Reading the interface of a minibinder for a TIP20 domain protein

Our starting design is a 64-residue minibinder that lays two helices against a helical face of a TATA-binding protein interacting (TIP20) domain-containing protein from flowering plants (Mesangiospermae).

Target: MANLQMTGILEKMTGKDKDYRYMATSDLLNELNKEGFKADSDLEIKLSNIILQQLDDVAGDVSGLAVKCLAPLVKKVGEPRVVEMTNKLCEKLLNGKDQHRDIASIALKTIISEISTPSLAQSVLISLSPQLIRGITGGASF

Starting binder: LLRMMRRLDAEINEVFSSPEAKDPNNPRFQARVKTLKEKMKVVISAVLRFFKEMGAGGRALLFN

Folding the sequences together gives this model.
Amino acid sequence: MANLQMTGILEKMTGKDKDYRYMATSDLLNELNKEGFKADSDLEIKLSNIILQQLDDVAGDVSGLAVKCLAPLVKKVGEPRVVEMTNKLCEKLLNGKDQHRDIASIALKTIISEISTPSLAQSVLISLSPQLIRGITGGASF
Amino acid sequence: LLRMMRRLDAEINEVFSSPEAKDPNNPRFQARVKTLKEKMKVVISAVLRFFKEMGAGGRALLFN
């Protein structure tokens, strides 16, 4: 029953109507904020991917709500998922369209703020720092 | 910008390779990690501004 409800939410988030996408993303945010919410590895992957997709939504209300999902999401998914999300967001910051750069910056800062363990901080910071340098220098080493 | 980024990269590696990193509950280590997170957020904002203001041509500012 919970998995069927979540599947319905995720399906609506990819729909054609921006108002339905907004409502589904709001429903997801409410589910993520529940203290008892738990995700298996398959759901973690689906959640991270759909939220990354919603960050690029043409409707600013939808993408803004997707940013709000990041804080509870980081608390509910495993470290490999968080690191992969930050790597994908870093690519968007460095190589994406200007509108996607803005949201990627906000998303990265949100995720970094929500990191609570030194192990996750190490994994994220060690990965991001050289990527950002390479992105600015075009890959040249100085 | 690039000098700041390279300084942060060096600091990240120094903090996580230090003897303090062996105890994740060490308050001094935790404070250093918190500072790195804040500095990284500043760098991210600066990188965004770099691309918005300078586009692909902003590399000239990095080599000073």

The binder's first helix follows the target from A121 to T137, while its second crosses the target's L93, I112 and L125 and makes polar contacts with D102, K109 and S113. All structures here, and all verdicts on whether binding rises, falls or holds, are computed rather than measured. Each step mutates the best design so far, called the reference. Mutations always refer to the binder.

Q: Binder K37 touches the target's I112 and hydrogen-bonds to the backbone of I112 and I115. Does K37L leave binding intact?

A: Yes, predicted binding is essentially untouched. Leucine gives up the hydrogen bonds but meets I112, I115, A121 and L125, perhaps an even trade. The reference stays.

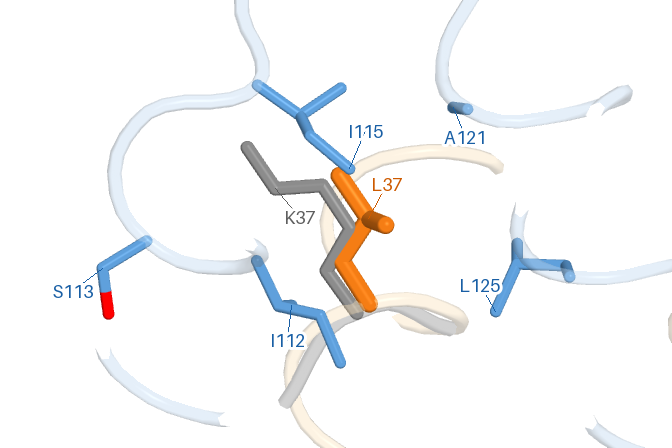
K37L near target I112, I115, A121 and L125, with the old side chain gray, the new one orange and target residues blue. Here and below, any dashes link polar atoms that lie close in one sampled model; some don't hold up in repeat predictions, and the text doesn't count them.

Q: Binder L48 rests on the target's L93, R101, D102 and S105, and binder F51 on L94, R101 and I136. Should we worry about L48K/F51Y?

A: No, modelled binding seems unaffected. Both keep their neighbors, K48 adds a salt bridge to D102, and Y51 hydrogen-bonds to the G135 backbone. Competition from water may limit what these bonds are worth. Neither mutation is kept.

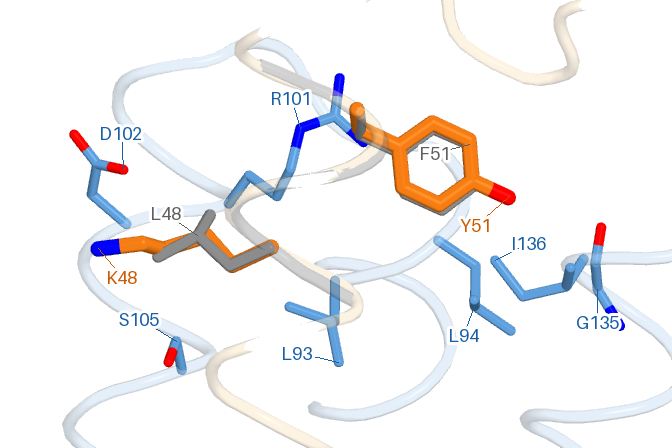
L48K/F51Y beside target L93, L94, R101, D102 and G135.

Q: Take F51Y alone, at that same contact with the target's L94, R101 and I136. Better binder, worse binder or equivalent?

A: Equivalent, by prediction. The hydroxyl again reaches the G135 backbone, but an extra hydrogen bond need not be an advantage. F51 stays.

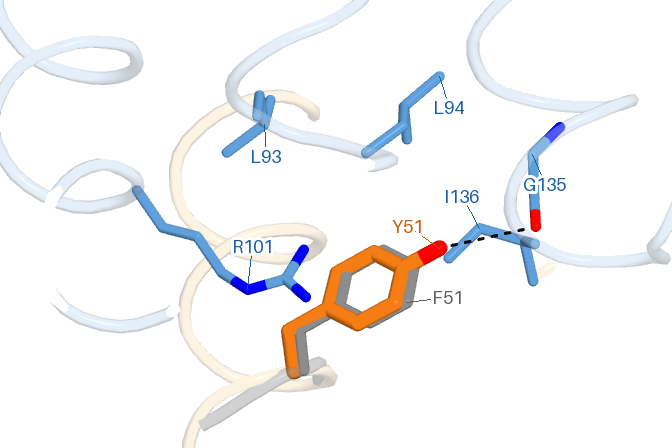
F51Y beside target L94, R101, G135 and I136.

Q: Binder M5 lies against the target's L132, I133 and I136. What should M5P do to binding?

A: Improvement, the model says. Proline only grazes S129, I133 and I136. Binder L2 gains I136, while I12 loses I126 and F51 loses I136. These contacts do not explain the gain, though proline is generally easier to accommodate near a helix's start. M5P enters the reference.

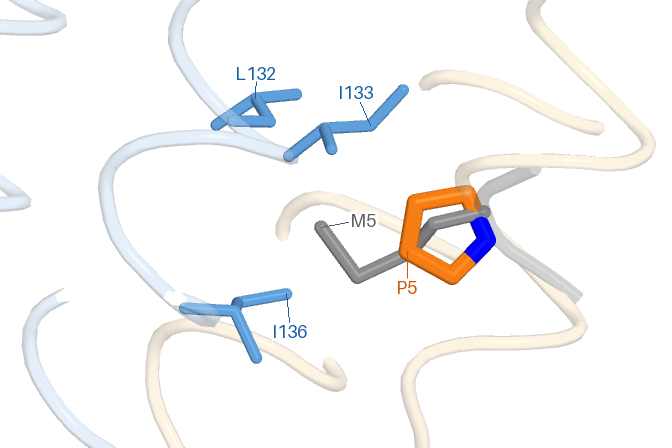
M5P next to target L132, I133 and I136.

Q: Binder F51 now touches the target's L94 and R101. Would binding be better or worse after F51L?

A: Neither, it is expected to be similar. Leucine holds both contacts, suggesting that the ring is dispensable. Elsewhere, binder P5 settles against I136 and V47 leaves L93. We keep F51.

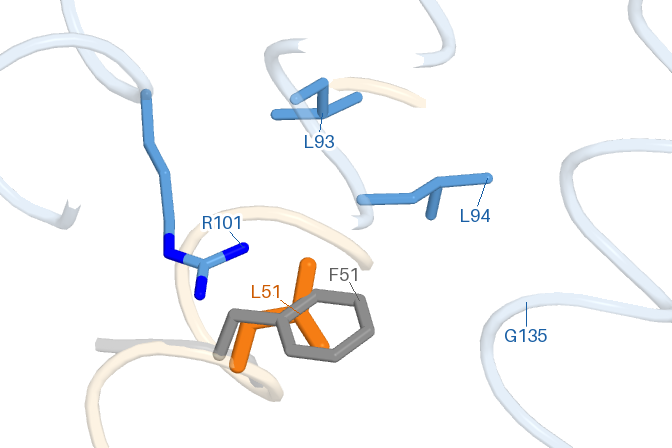
F51L next to target L94 and R101.

Q: Binder F16 covers the target's A121, Q122 and L125. Does binding survive F16A?

A: No, it is predicted to suffer badly. Alanine reaches only Q122, and contacts rearrange along the first helix. A methyl group probably cannot cover the nonpolar patch that the ring buries. F16 stays.

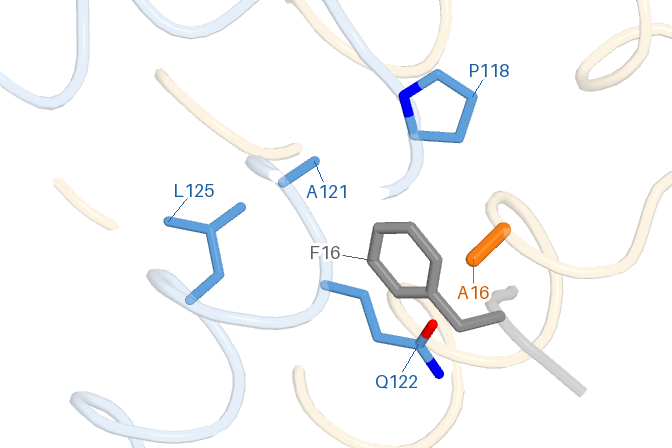
F16A facing target A121, Q122 and L125.

Q: Binder I44 sits against the target's S105, L108 and K109. Is I44W cause for concern?

A: Yes, binding is predicted to worsen greatly. The variant cannot be placed reliably on the target, so its contacts are unknown. Tryptophan is plausibly too bulky for this spot, and we discard it.

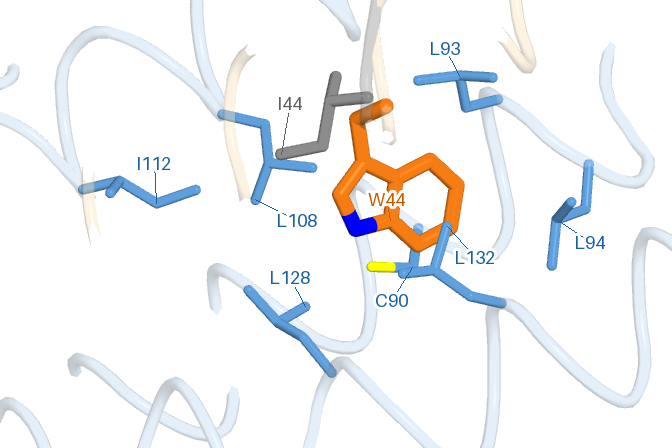
I44W with target L93, L108, I112 and L132.

Q: Binder M40 nestles among the target's I112, L125, L128, S129 and L132. How does M40H rate: better, worse or equivalent?

A: A far worse binder in the calculation, with no trustworthy arrangement of the complex. A rigid, polar ring presumably suits this greasy hollow less than flexible methionine does. M40 stays.

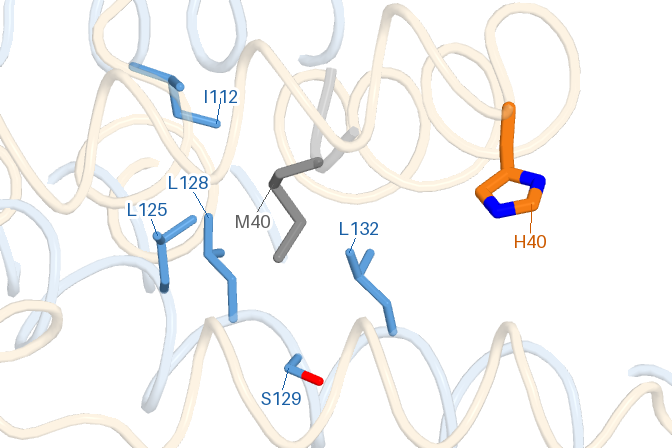
M40H drawn on the reference pose among target I112, L125, L128, S129 and L132.

Q: Binder F16 covers the target's A121, Q122 and L125, and binder F29 touches P118. What verdict describes F16N/F29E?

A: Decline, predicted to be steep. The binder shifts, N16 just brushes S129, and E29 finds no lasting partner. Losing nonpolar cover is the likely cause. Given F16A, the change at position 16 might suffice, so we cannot judge F29E separately. Both are dropped.

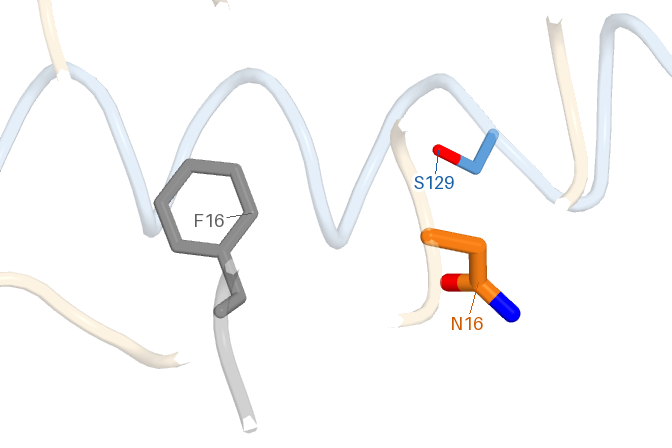
F16N near target S129, with the old and new binders overlaid.

Q: Binder L36 leans on the target's L125. Better or worse after L36P?

A: Much worse, according to the model, which finds no dependable placement. Proline in mid-helix removes a backbone hydrogen bond and probably distorts the helix carrying much of the interface. L36 stays.

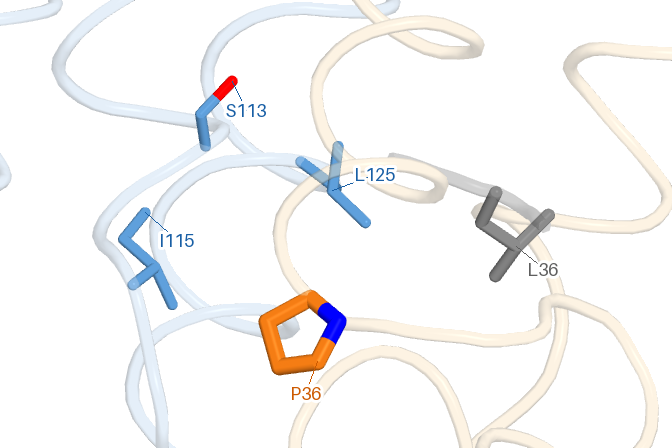
L36P drawn on the reference pose near target I115 and L125.

Q: Binder S45 hydrogen-bonds to the target's K109. Does S45A preserve binding?

A: Yes, computed binding hardly moves. Alanine loses the bond and only skims K109, so that bond appears to contribute little. The reference is unchanged.

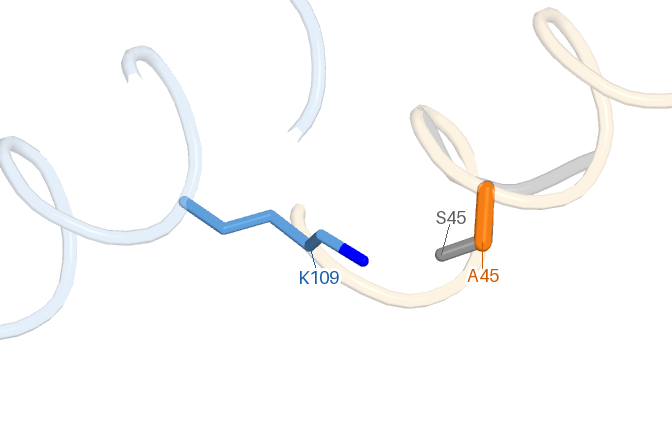
S45A beside target K109.

Q: Binder N13 has no consistent target partner, and binder K37 touches I112 and bonds to the I112 and I115 backbone. Should N13H/K37L worry us?

A: No, it is expected to enhance binding. L37 again meets I112, I115, A121 and L125, while H13 stays clear of the target. Binder P5 gains I133 and I44 loses K109. Since K37L alone was neutral on the starting design and N13H is untested alone, we cannot assign the credit. Both join M5P in the reference.

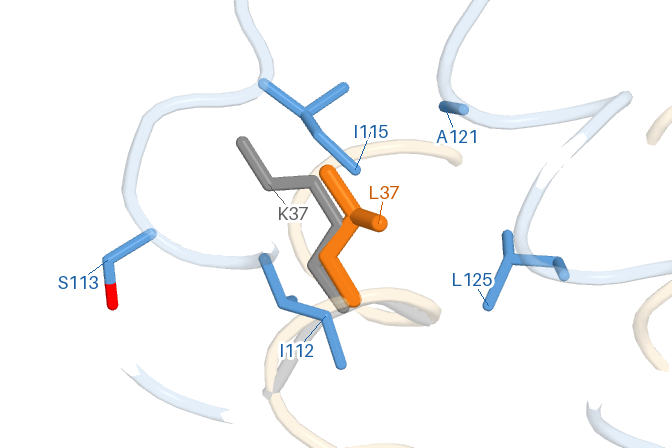
K37L among target I112, I115, A121 and L125.

Q: Binder L36 touches the target's L125, and binder F63 brushes I136. Is L36V/F63W better, worse or equivalent?

A: Equivalent in the model. Valine still reaches L125, tryptophan makes no persistent contact, and binder P5 loses I133. Position 36 apparently accepts a smaller nonpolar residue, which fits proline's trouble lying in the backbone. Neither mutation is kept.

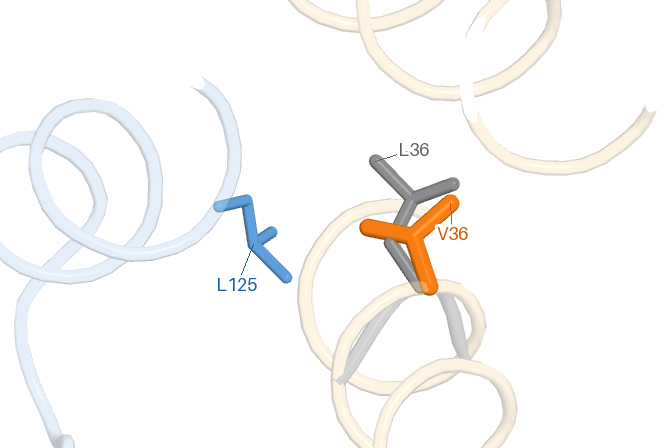
L36V against target L125.

Q: Binder F63 still has only its light contact with the target's I136. What is the effect of F63L?

A: None is predicted. Leucine has no regular target partner, so this position seems peripheral. F63 stays.

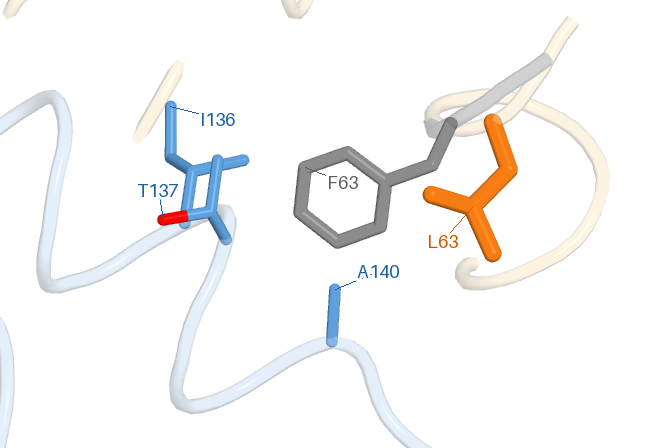
F63L near target I136, T137 and A140.

Q: Binder L1, at the tip of the chain, makes no stable target contact. Would L1M bind better or worse?

A: Better, by prediction. Methionine reaches the target's I136, and its longer, flexible side chain may help cover that nonpolar residue. L1M is carried forward.

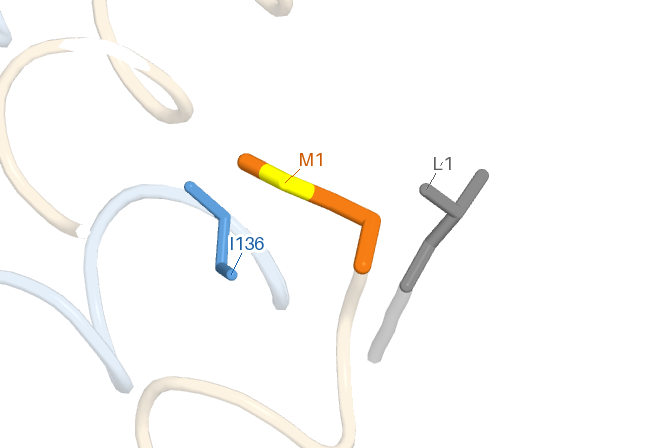
L1M near target I136.

Q: Binder L48 rests on the target's L93, R101, D102 and S105. Does L48Y leave binding intact?

A: Yes, modelled binding is about the same. Tyrosine keeps those neighbors, although binder K52 loses its salt bridge to D102. There seems to be room here for varied side chains. L48 stays.

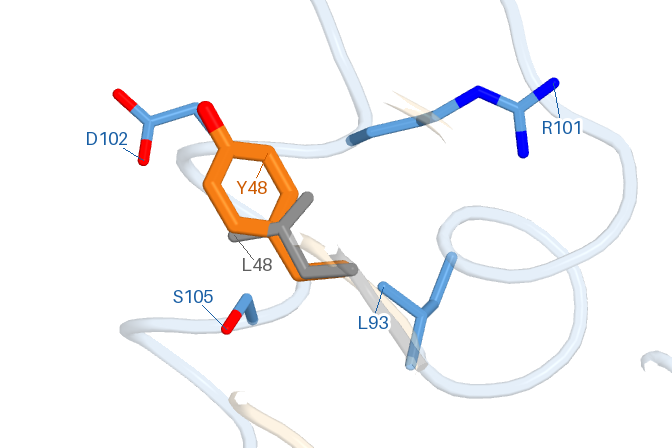
L48Y against target L93, R101, D102 and S105.

Q: Binder R59 has no sustained contact with the target. Need we fear R59K?

A: No, it is predicted to leave binding alone. Lysine keeps the charge and likewise stays off the target, probably leaving little to change. R59 stays.

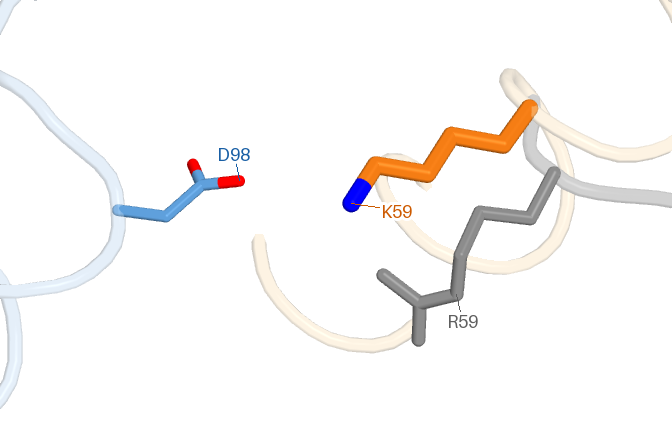
R59K with target D98.

Q: Binder M40 lies among the target's I112, L125, L128, S129 and L132. What is the verdict on M40F: better, worse or equivalent?

A: A worse binder, as computed. Phenylalanine keeps the other neighbors but loses I112. Binder D9 also stops resting on S129, V33 on P118 and F50 on I136. Being nonpolar is apparently not enough, and a rigid ring may disturb the seating of both helices. M40 stays.

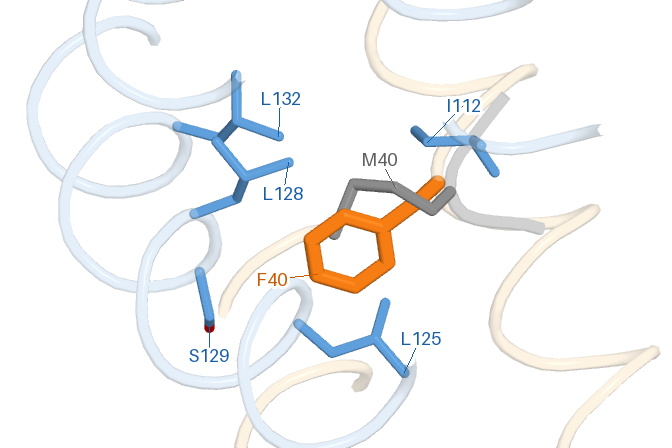
M40F among target I112, L125, L128, S129 and L132.

Q: Binder F51 touches the target's L94 and R101. What verdict sums up the effect of F51K?

A: None, in the prediction. Lysine keeps both contacts and hydrogen-bonds to the backbone of L94 and G135. As with tyrosine and leucine, the result suggests a tolerant edge position. F51 stays.

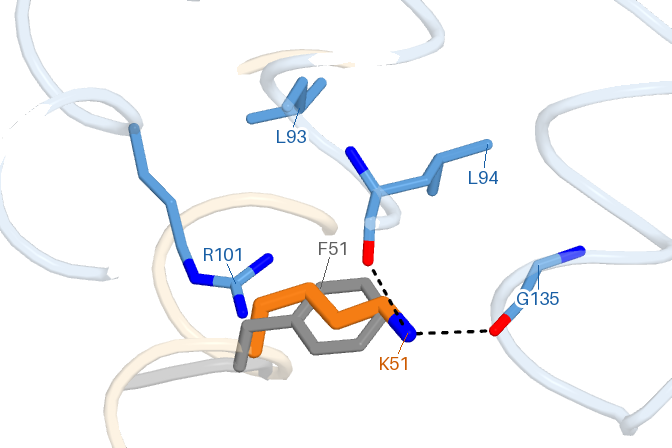
F51K beside target L94, R101 and G135.

The best design overall carries L1M/M5P/N13H/K37L. It is predicted to bind far better than the starting design, with a confidently modelled interface.

Final binder: MLRMPRRLDAEIHEVFSSPEAKDPNNPRFQARVKTLLEKMKVVISAVLRFFKEMGAGGRALLFN

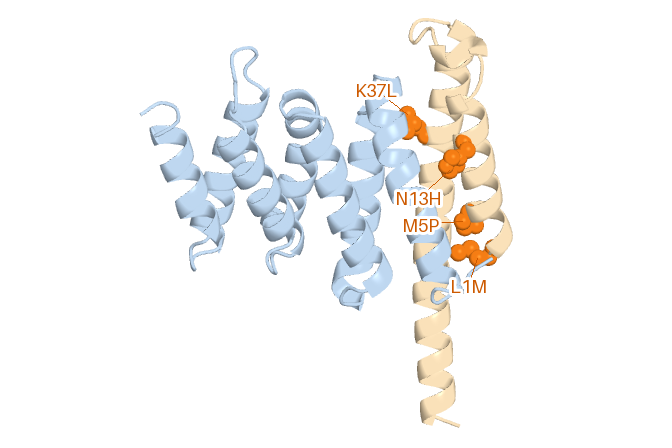
The final complex, with the target pale blue, the binder pale orange and the side chains that differ from the start as orange spheres.

So what does this target want? The predictions favor a closely fitted nonpolar core: a large hydrophobic side chain at binder position 16 over the target's A121 and L125, flexible methionine at 40 between I112 and L132, and a compact aliphatic residue at 44 against L108. Position 36 appears to accept leucine or valine against L125. They also favor M1 and P5 near the target's I136, and H13 with L37 as a pair.

Binder positions 45, 48, 51, 59 and 63 tolerate the substitutions tried, and added polar bonds at 48 and 51 bring no predicted gain. The changes to avoid, on these calculations, are a small or polar residue at 16, a ring at 40, tryptophan-sized bulk at 44 and proline in the middle of the second helix.